Q: A phenylalanine on a strand of the target, a SnoaL-like domain-containing protein, touches both chains of this antibody Fv. How should I read the substitutions around it?

The target: MITCRQDQHGGRESQVTDSGKRAERPEDLSRFVVERLNAGDVEGLVALYEPGAVLALPDGGVATGSDEIRRAYTHLVADRPAFTPGRQQPTLRNGDLALTSVRLPDGGVTVEVARRQPDGTWLWAIDQPRIPE

The starting antibody: VH: QVQLQESGAGLVKPSETLSLTCGVAGGLIRYAFWSWIRQPPGKGLEWIGEISYGGSTNYNPSLKSRVTISVDTSKSQFSLKLSSVTAADTAVYYCARGLRFGGVVSAMVYWGQGTLVTVSS VL: DIQMTQSPSILSASVGDRVTITCRASQSEDSAMAWYQQKPGKAPTLVIYDASKRYSGVPSRFSGTESGTEFTLTISSLQPDDFATYYCQQLYNGLYTFGQGTKLEIK

A model of the two together, with the target as the first chain:
């Protein structure tokens, strides 16, 4: 398994973007979403979700699956947002499922269900970005 | 590209209601929240209040009893009504838009150019 | 009850100077902090968000820091375009509060 120096070195070839980094803990997803939103990284945002994930939208709609989630984020990042993250709450974990939550500066609270993947990393299966009042 | 434009009467009589509309062209309306901010001549910025895409409002407590903000998503507009005005309400009025989505809130990235409203005694 | 105290009110400086503007908040947890620049007759424009992050297109001479409830905006080498009024802003529990403003004037 020997690779040439060209394959192993050079900033460009060895550079794995932060958008390719996978979540080793369920809480990593919340940090990644903020970083990728502010970077305008739509594919990196979609990569935080399972292919069949559901994302509740602020106006009452639901994005189901990668294509609909991509469309929602494509429109969002086009406005060059300047997002501030909320404060992560303690995660509740039962085996391969985790409930994550973030408390926001505007008074809102998120709830997400993350699932552990076969490679041991985590993806969101259900994302409720603001609990209805 | 998001563009905001304030419109409404530039002169309001004392004790009457100041009424402004902000038109919003382009950009993502679904995830937006909209604010009104004012600035008396030579003075600082004062946030008046905000409205979400779904119609939920938050108002500056010092103005809350006189403020109504509404949204008409079909026209991409939101409005401000400020009742019982006095000379102290003379200011440049701005509309501004931020985004809300997921576990984040945005700063006010997009602003209108502002419109002066004079309360003439 | 959120209070924002911004200082100084007026700052006189020359091109090339390093300047610091300070904003003190009564609350720092679970809040969002931003800095805006305003030129005469114009709407404010975003400079710093999340206390320390430069908005897209903002020159690298602008920086923000926070320590507890104290938030600073620093311009490391003033340029002619930087003479303006600056406002800090906090979002906490759904309410926005602006600082009183700092007018940065040419000496």
């Amino acid at each position: 398994m020997i690779t040439c120096r060209q394959d192993q070195h050079g900033g460009r070839e060895s550079q794995v973007t932060d958008s390719g980094k996978r979540a080793e803990r369920p809480e990593d997803l919340s940090r990644f979403v903020v970083e990728r939103l502010n970077a305008g990284d739509v594919e990196g945002l979609v990569a935080l979700y399972e292919p069949g994930a559901v994302l509740a939208l602020p106006d009452g709609g639901v994005a189901t699956g990668s294509d609909e989630i991509r469309r929602a984020y494509t429109h969002l990042v086009a406005d060059r947002p300047a997002f501030t993250p909320g404060r992560q709450q303690p995660t509740l974990r039962n085996g391969d499922l985790a409930l994550t939550s973030v408390r926001l500066p505007d008074g809102g609270v998120t709830v997400e269900v993350a699932r552990r993947q076969p490679d041991g990393t985590w993806l969101w299966a259900i994302d409720q970005p603001r609990i209805p009042e | 590209q998001v563009q905001l434009q304030e419109s409404g009467a530039g002169l309001v009589k004392p004790s009457e209601t100041l009424s402004l509309t902000c038109g919003v062209a382009g950009g993502l309306i679904r995830y937006a929240f909209w604010s009104w901010i004012r600035q008396p001549p030579g003075k600082g910025l004062e946030w008046i209040g905000e409205i979400s895409y779904g119609g939920s409002t938050n108002y500056n407590p010092s103005l809350k009893s006189r403020v109504t903000i509404s949204v008409d998503t079909s026209k991409s507009q939101f409005s401000l009504k400020l009742s019982s005005v006095t000379a102290a309400d003379t200011a440049v009025y701005y509309c501004a838009r931020g985004l809300r989505f997921g576990g984040v809130v945005s700063a006010m990235v997009y602003w209108g150019q502002g419109t002066l409203v004079t309360v003439s005694s | 009850d959120i209070q924002m105290t911004q200082s100084p009110s007026i700052l006189s400086a020359s091109v090339g100077d390093r300047v610091t503007i300070t904003c003190r908040a009564s609350q720092s947890e679970d809040s969002a902090m931003a800095w805006y620049q305003q030129k005469p007759g114009k709407a404010p424009t975003l400079v710093i968000y999340d206390a320390s992050k430069r908005y897209s297109g903002v020159p690298s001479r602008f920086s923000g820091t926070e320590s507890g409830t104290e938030f600073t905006l620093t311009i490391s080498s003033l340029q002619p375009d930087d003479f303006a009024t600056y406002y800090c802003q906090q979002l906490y529990n759904g309410l926005y509060t602006f600082g009183q403003g700092t007018k940065l004037e040419i000496k």

A: Structures and effects on binding are all computed, reflecting how a structure prediction model judges the interface, with nothing measured. Numbering is sequential along each chain, so that phenylalanine is target F83. Each mutant is compared with the reference, the best design so far.

Q: What does heavy-chain V to H at position 104 do?

A: This CDR-H3 valine nestles against target V34, L37, F83 and T84. The mutant ranks worse. Histidine keeps V34 and F83 and reaches V33, but loses L37 and T84, and a neighbouring backbone hydrogen bond to target G86 disappears. A polar ring probably suits this greasy patch poorly.

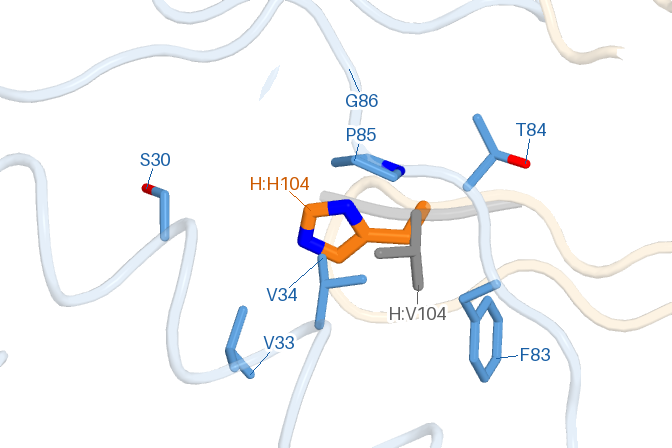
Heavy-chain V to H at position 104, with the old side chain gray, the new one orange, and target residues including V33, V34 and F83 blue. Throughout, dashed lines are the polar contacts of just the one model drawn; some don't hold up in repeat predictions, and the text doesn't count them.

Q: And heavy-chain Y to V at position 31, with light-chain G to I at position 94?

A: The CDR-H1 tyrosine touches target P58 and L76, while the CDR-L3 glycine's backbone hydrogen-bonds to target P105. The pair ranks about the same. Valine keeps only P58, and isoleucine trades the bond for contact with target D106. Gains and losses may cancel.

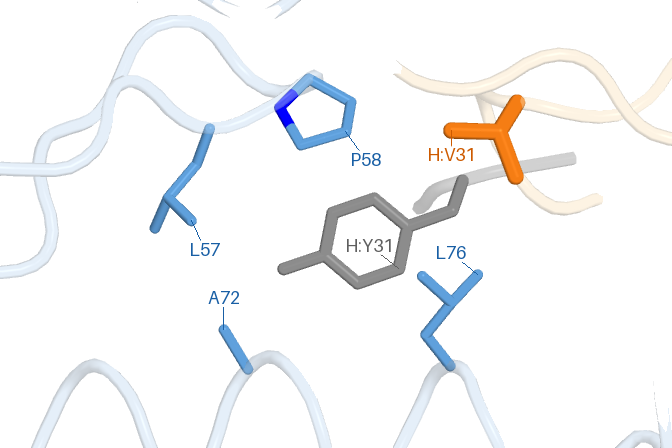
Heavy-chain Y to V at position 31, beside target P58 and L76.

Q: What about heavy-chain G to W at position 103?

A: This CDR-H3 glycine makes that backbone bond to target G86. Tryptophan ranks lower, although it keeps the bond, adds one to target E112 and reaches V33, Y73 and W124, among others. Its bulk may be hard to accommodate.

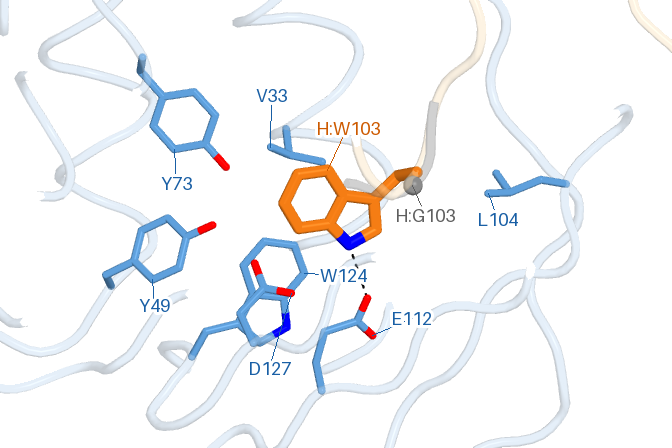
Heavy-chain G to W at position 103, with target V33, E112 and W124.

Q: Heavy-chain F to T at position 101?

A: The CDR-H3 ring lies against target L55, P58, Y73 and L76. The ranking hardly moves. Threonine touches L76 and F83, suggesting that the large ring is dispensable despite its broad contact.

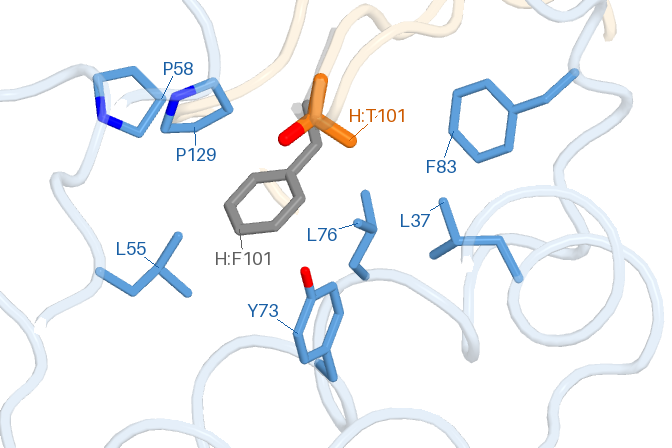
Heavy-chain F to T at position 101, among target L55, Y73, L76 and F83.

Q: How does heavy-chain S to L at position 106 fare?

A: The serine, also in CDR-H3, rests on target F83. This mutant ranks far worse. Leucine adds contact with target P81 and A82, but the backbone bonds from heavy-chain G103 to target G86 and heavy-chain A107 to target A82 are lost. The larger side chain likely pries the loop away.

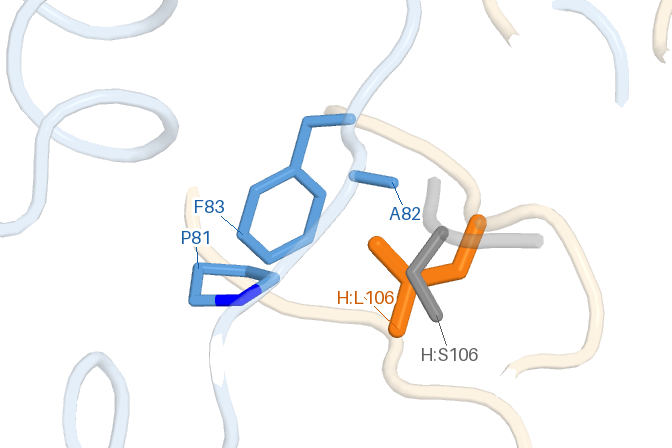
Heavy-chain S to L at position 106, against target P81, A82 and F83.

Q: Suppose the heavy chain takes both L to S at position 28 and G to R at position 102?

A: The CDR-H1 leucine has no consistent partner, and the CDR-H3 glycine only grazes target L104, T110 and P129. Together the substitutions rank worse. Serine reaches target H75 and D79, and arginine forms salt bridges with target E112 and D127, yet the G86 backbone bond goes. Arginine may displace the loop, though neither substitution is tested alone.

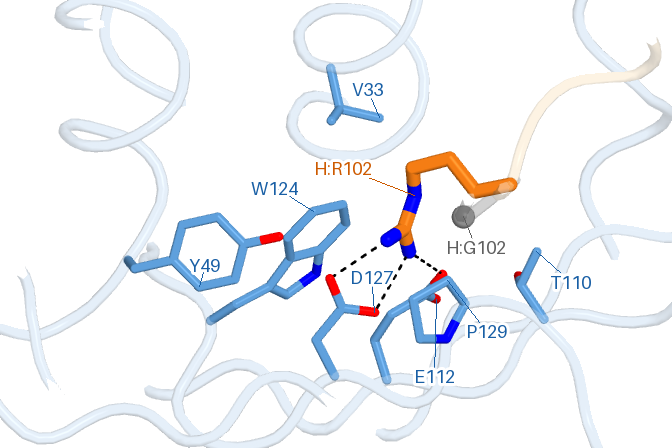
Heavy-chain G to R at position 102, near target E112, W124 and D127.

Q: What happens with heavy-chain A to W at position 107?

A: This CDR-H3 alanine pairs its backbone with target A82. The mutant ranks roughly level with the reference. Tryptophan preserves the pairing and hydrogen-bonds to target T84, while light-chain D30 loses packing against target R87. There seems to be room, but little net benefit.

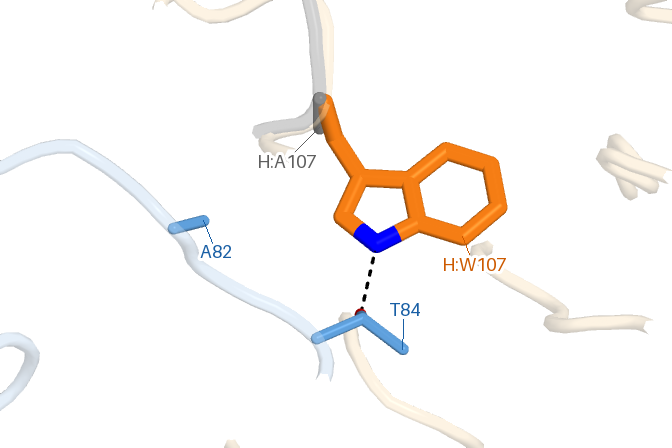
Heavy-chain A to W at position 107, beside target A82 and T84.

Q: And heavy-chain Y to F at position 31, with light-chain S to I at position 31?

A: The tyrosine sits on target P58 and L76, and the CDR-L1 serine skims target T84 and P105. This pair ranks better and becomes the reference. Phenylalanine keeps both contacts and adds target A72, whereas isoleucine stays peripheral. Dropping the hydroxyl plausibly suits that nonpolar patch, but the credit cannot be divided.

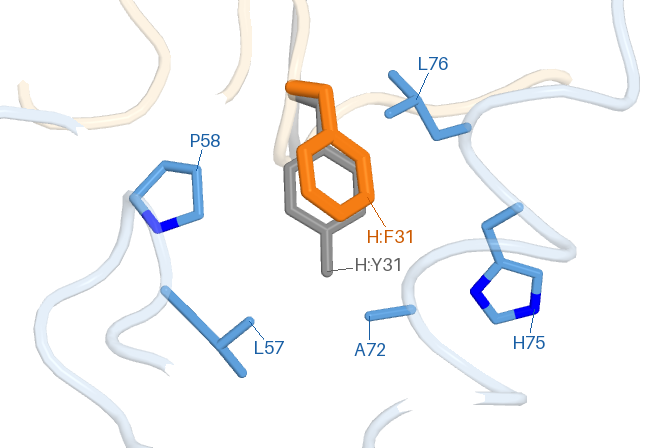
Heavy-chain Y to F at position 31, with target P58, A72 and L76.

Q: What of heavy-chain G to L at position 103, with light-chain R to Y at position 54?

A: The glycine bonds to target G86, and the CDR-L2 arginine makes no lasting contact. The result ranks lower. Leucine retains the bond and presses against target V33, V102 and W124, among others, while tyrosine finds no partner. Taken with the earlier tryptophan here, this suggests that bulk at position 103 is unwelcome.

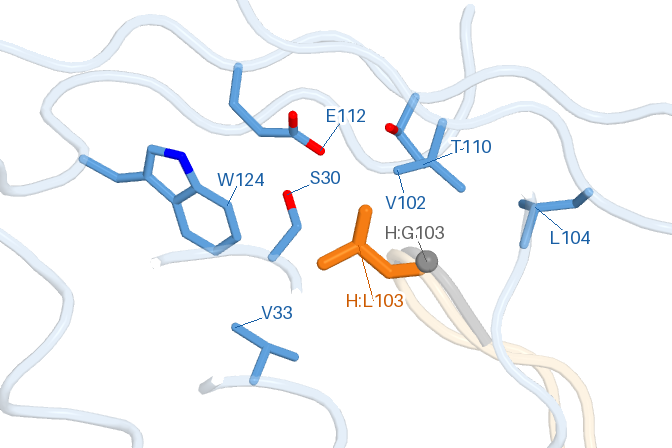
Heavy-chain G to L at position 103, among target V33, V102, T110 and W124.

Q: Heavy-chain L to H at position 99?

A: This CDR-H3 leucine touches target L76 and F83. Histidine ranks about the same. It keeps both and hydrogen-bonds to target D79, perhaps just repaying the cost of burying a polar group.

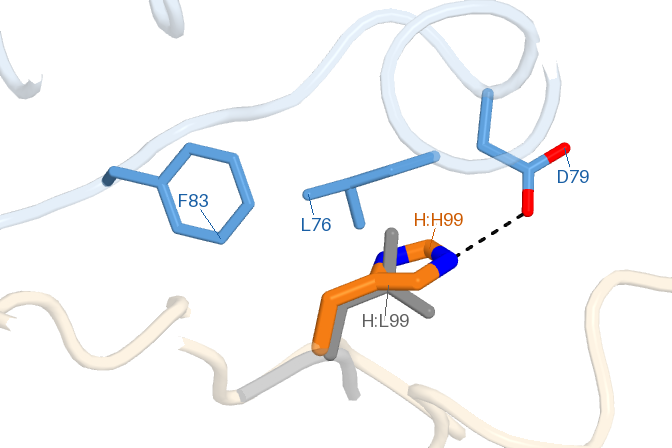
Heavy-chain L to H at position 99, near target L76, D79 and F83.

Q: How about heavy-chain F to Y at position 33?

A: This CDR-H1 phenylalanine has no stable contact with the target. The mutant ranks higher and is the new reference. Tyrosine merely brushes target R130, so the contacts do not really explain the gain.

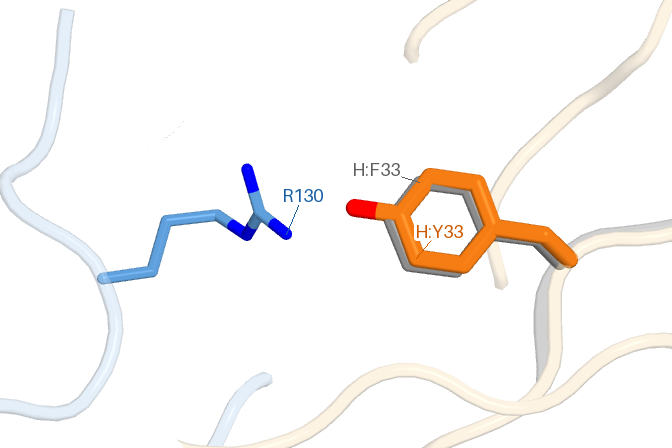
Heavy-chain F to Y at position 33, with target R130.

Q: And heavy-chain R to I at position 30?

A: The CDR-H1 arginine lies against target P58 and D59, forming a salt bridge with the latter. Isoleucine ranks better and is carried forward. It touches both without the bridge, while heavy-chain Y53 gains target D59 and heavy-chain F101 gains target L57. A compact nonpolar side chain may let its neighbours settle closer.

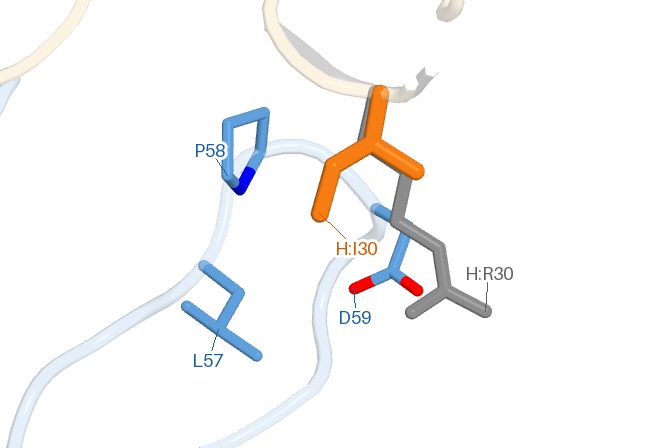
Heavy-chain R to I at position 30, beside target L57, P58 and D59.

Q: What does light-chain D to F at position 50 do?

A: This CDR-L2 aspartate touches target T84 and shares a backbone hydrogen bond with it. The ranking is essentially unchanged. Phenylalanine keeps both interactions and adds target P85, so the charge seems unimportant.

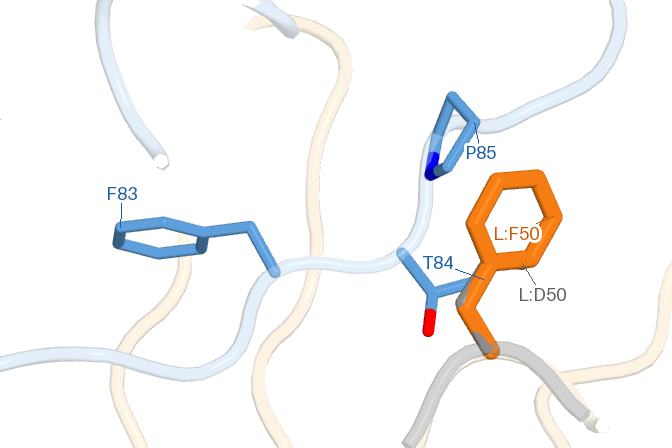
Light-chain D to F at position 50, against target F83, T84 and P85.

Q: Heavy-chain I to S at position 29?

A: The CDR-H1 isoleucine leans on target H75. Serine ranks about level. It loses that contact, which presumably contributes little.

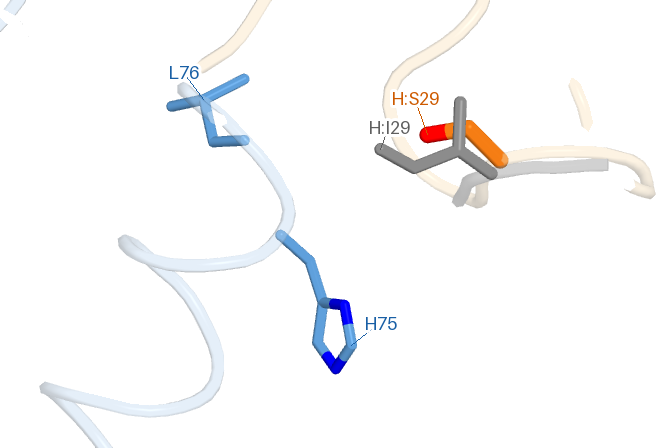
Heavy-chain I to S at position 29, near target H75 and L76.

Q: Which design ranks best overall?

A: The one carrying heavy-chain I30, F31 and Y33 with light-chain I31. It ranks far better than the start, and its interface is predicted with confidence.

Its sequence: VH: QVQLQESGAGLVKPSETLSLTCGVAGGLIIFAYWSWIRQPPGKGLEWIGEISYGGSTNYNPSLKSRVTISVDTSKSQFSLKLSSVTAADTAVYYCARGLRFGGVVSAMVYWGQGTLVTVSS VL: DIQMTQSPSILSASVGDRVTITCRASQSEDIAMAWYQQKPGKAPTLVIYDASKRYSGVPSRFSGTESGTEFTLTISSLQPDDFATYYCQQLYNGLYTFGQGTKLEIK

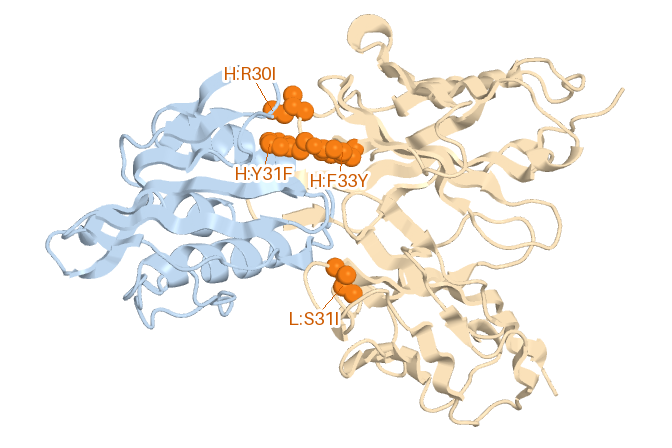
The whole final complex, target pale blue and antibody pale orange, with substituted side chains as orange spheres.

Q: So what does this target want from a binder?

A: The predictions favor a CDR-H3 backbone paired with target G86, T84 and A82 through heavy-chain G103, V105 and A107. Alongside, they favor small heavy-chain S106 on target F83 and nonpolar heavy-chain V104 against target V34 and L37. Around target P58, they prefer hydrophobic heavy-chain I30 and probably F31, with tyrosine at position 33. Salt bridges to target D79, D106 and R87 and light-chain contacts with target P105 persist, though their worth is not isolated.

Heavy-chain positions 29, 99, 101 and 107 and light-chain position 50 tolerate the substitutions tried. The predictions disfavor histidine at heavy-chain 104 and bulk at 103, 106 and possibly 102, even where it adds contacts.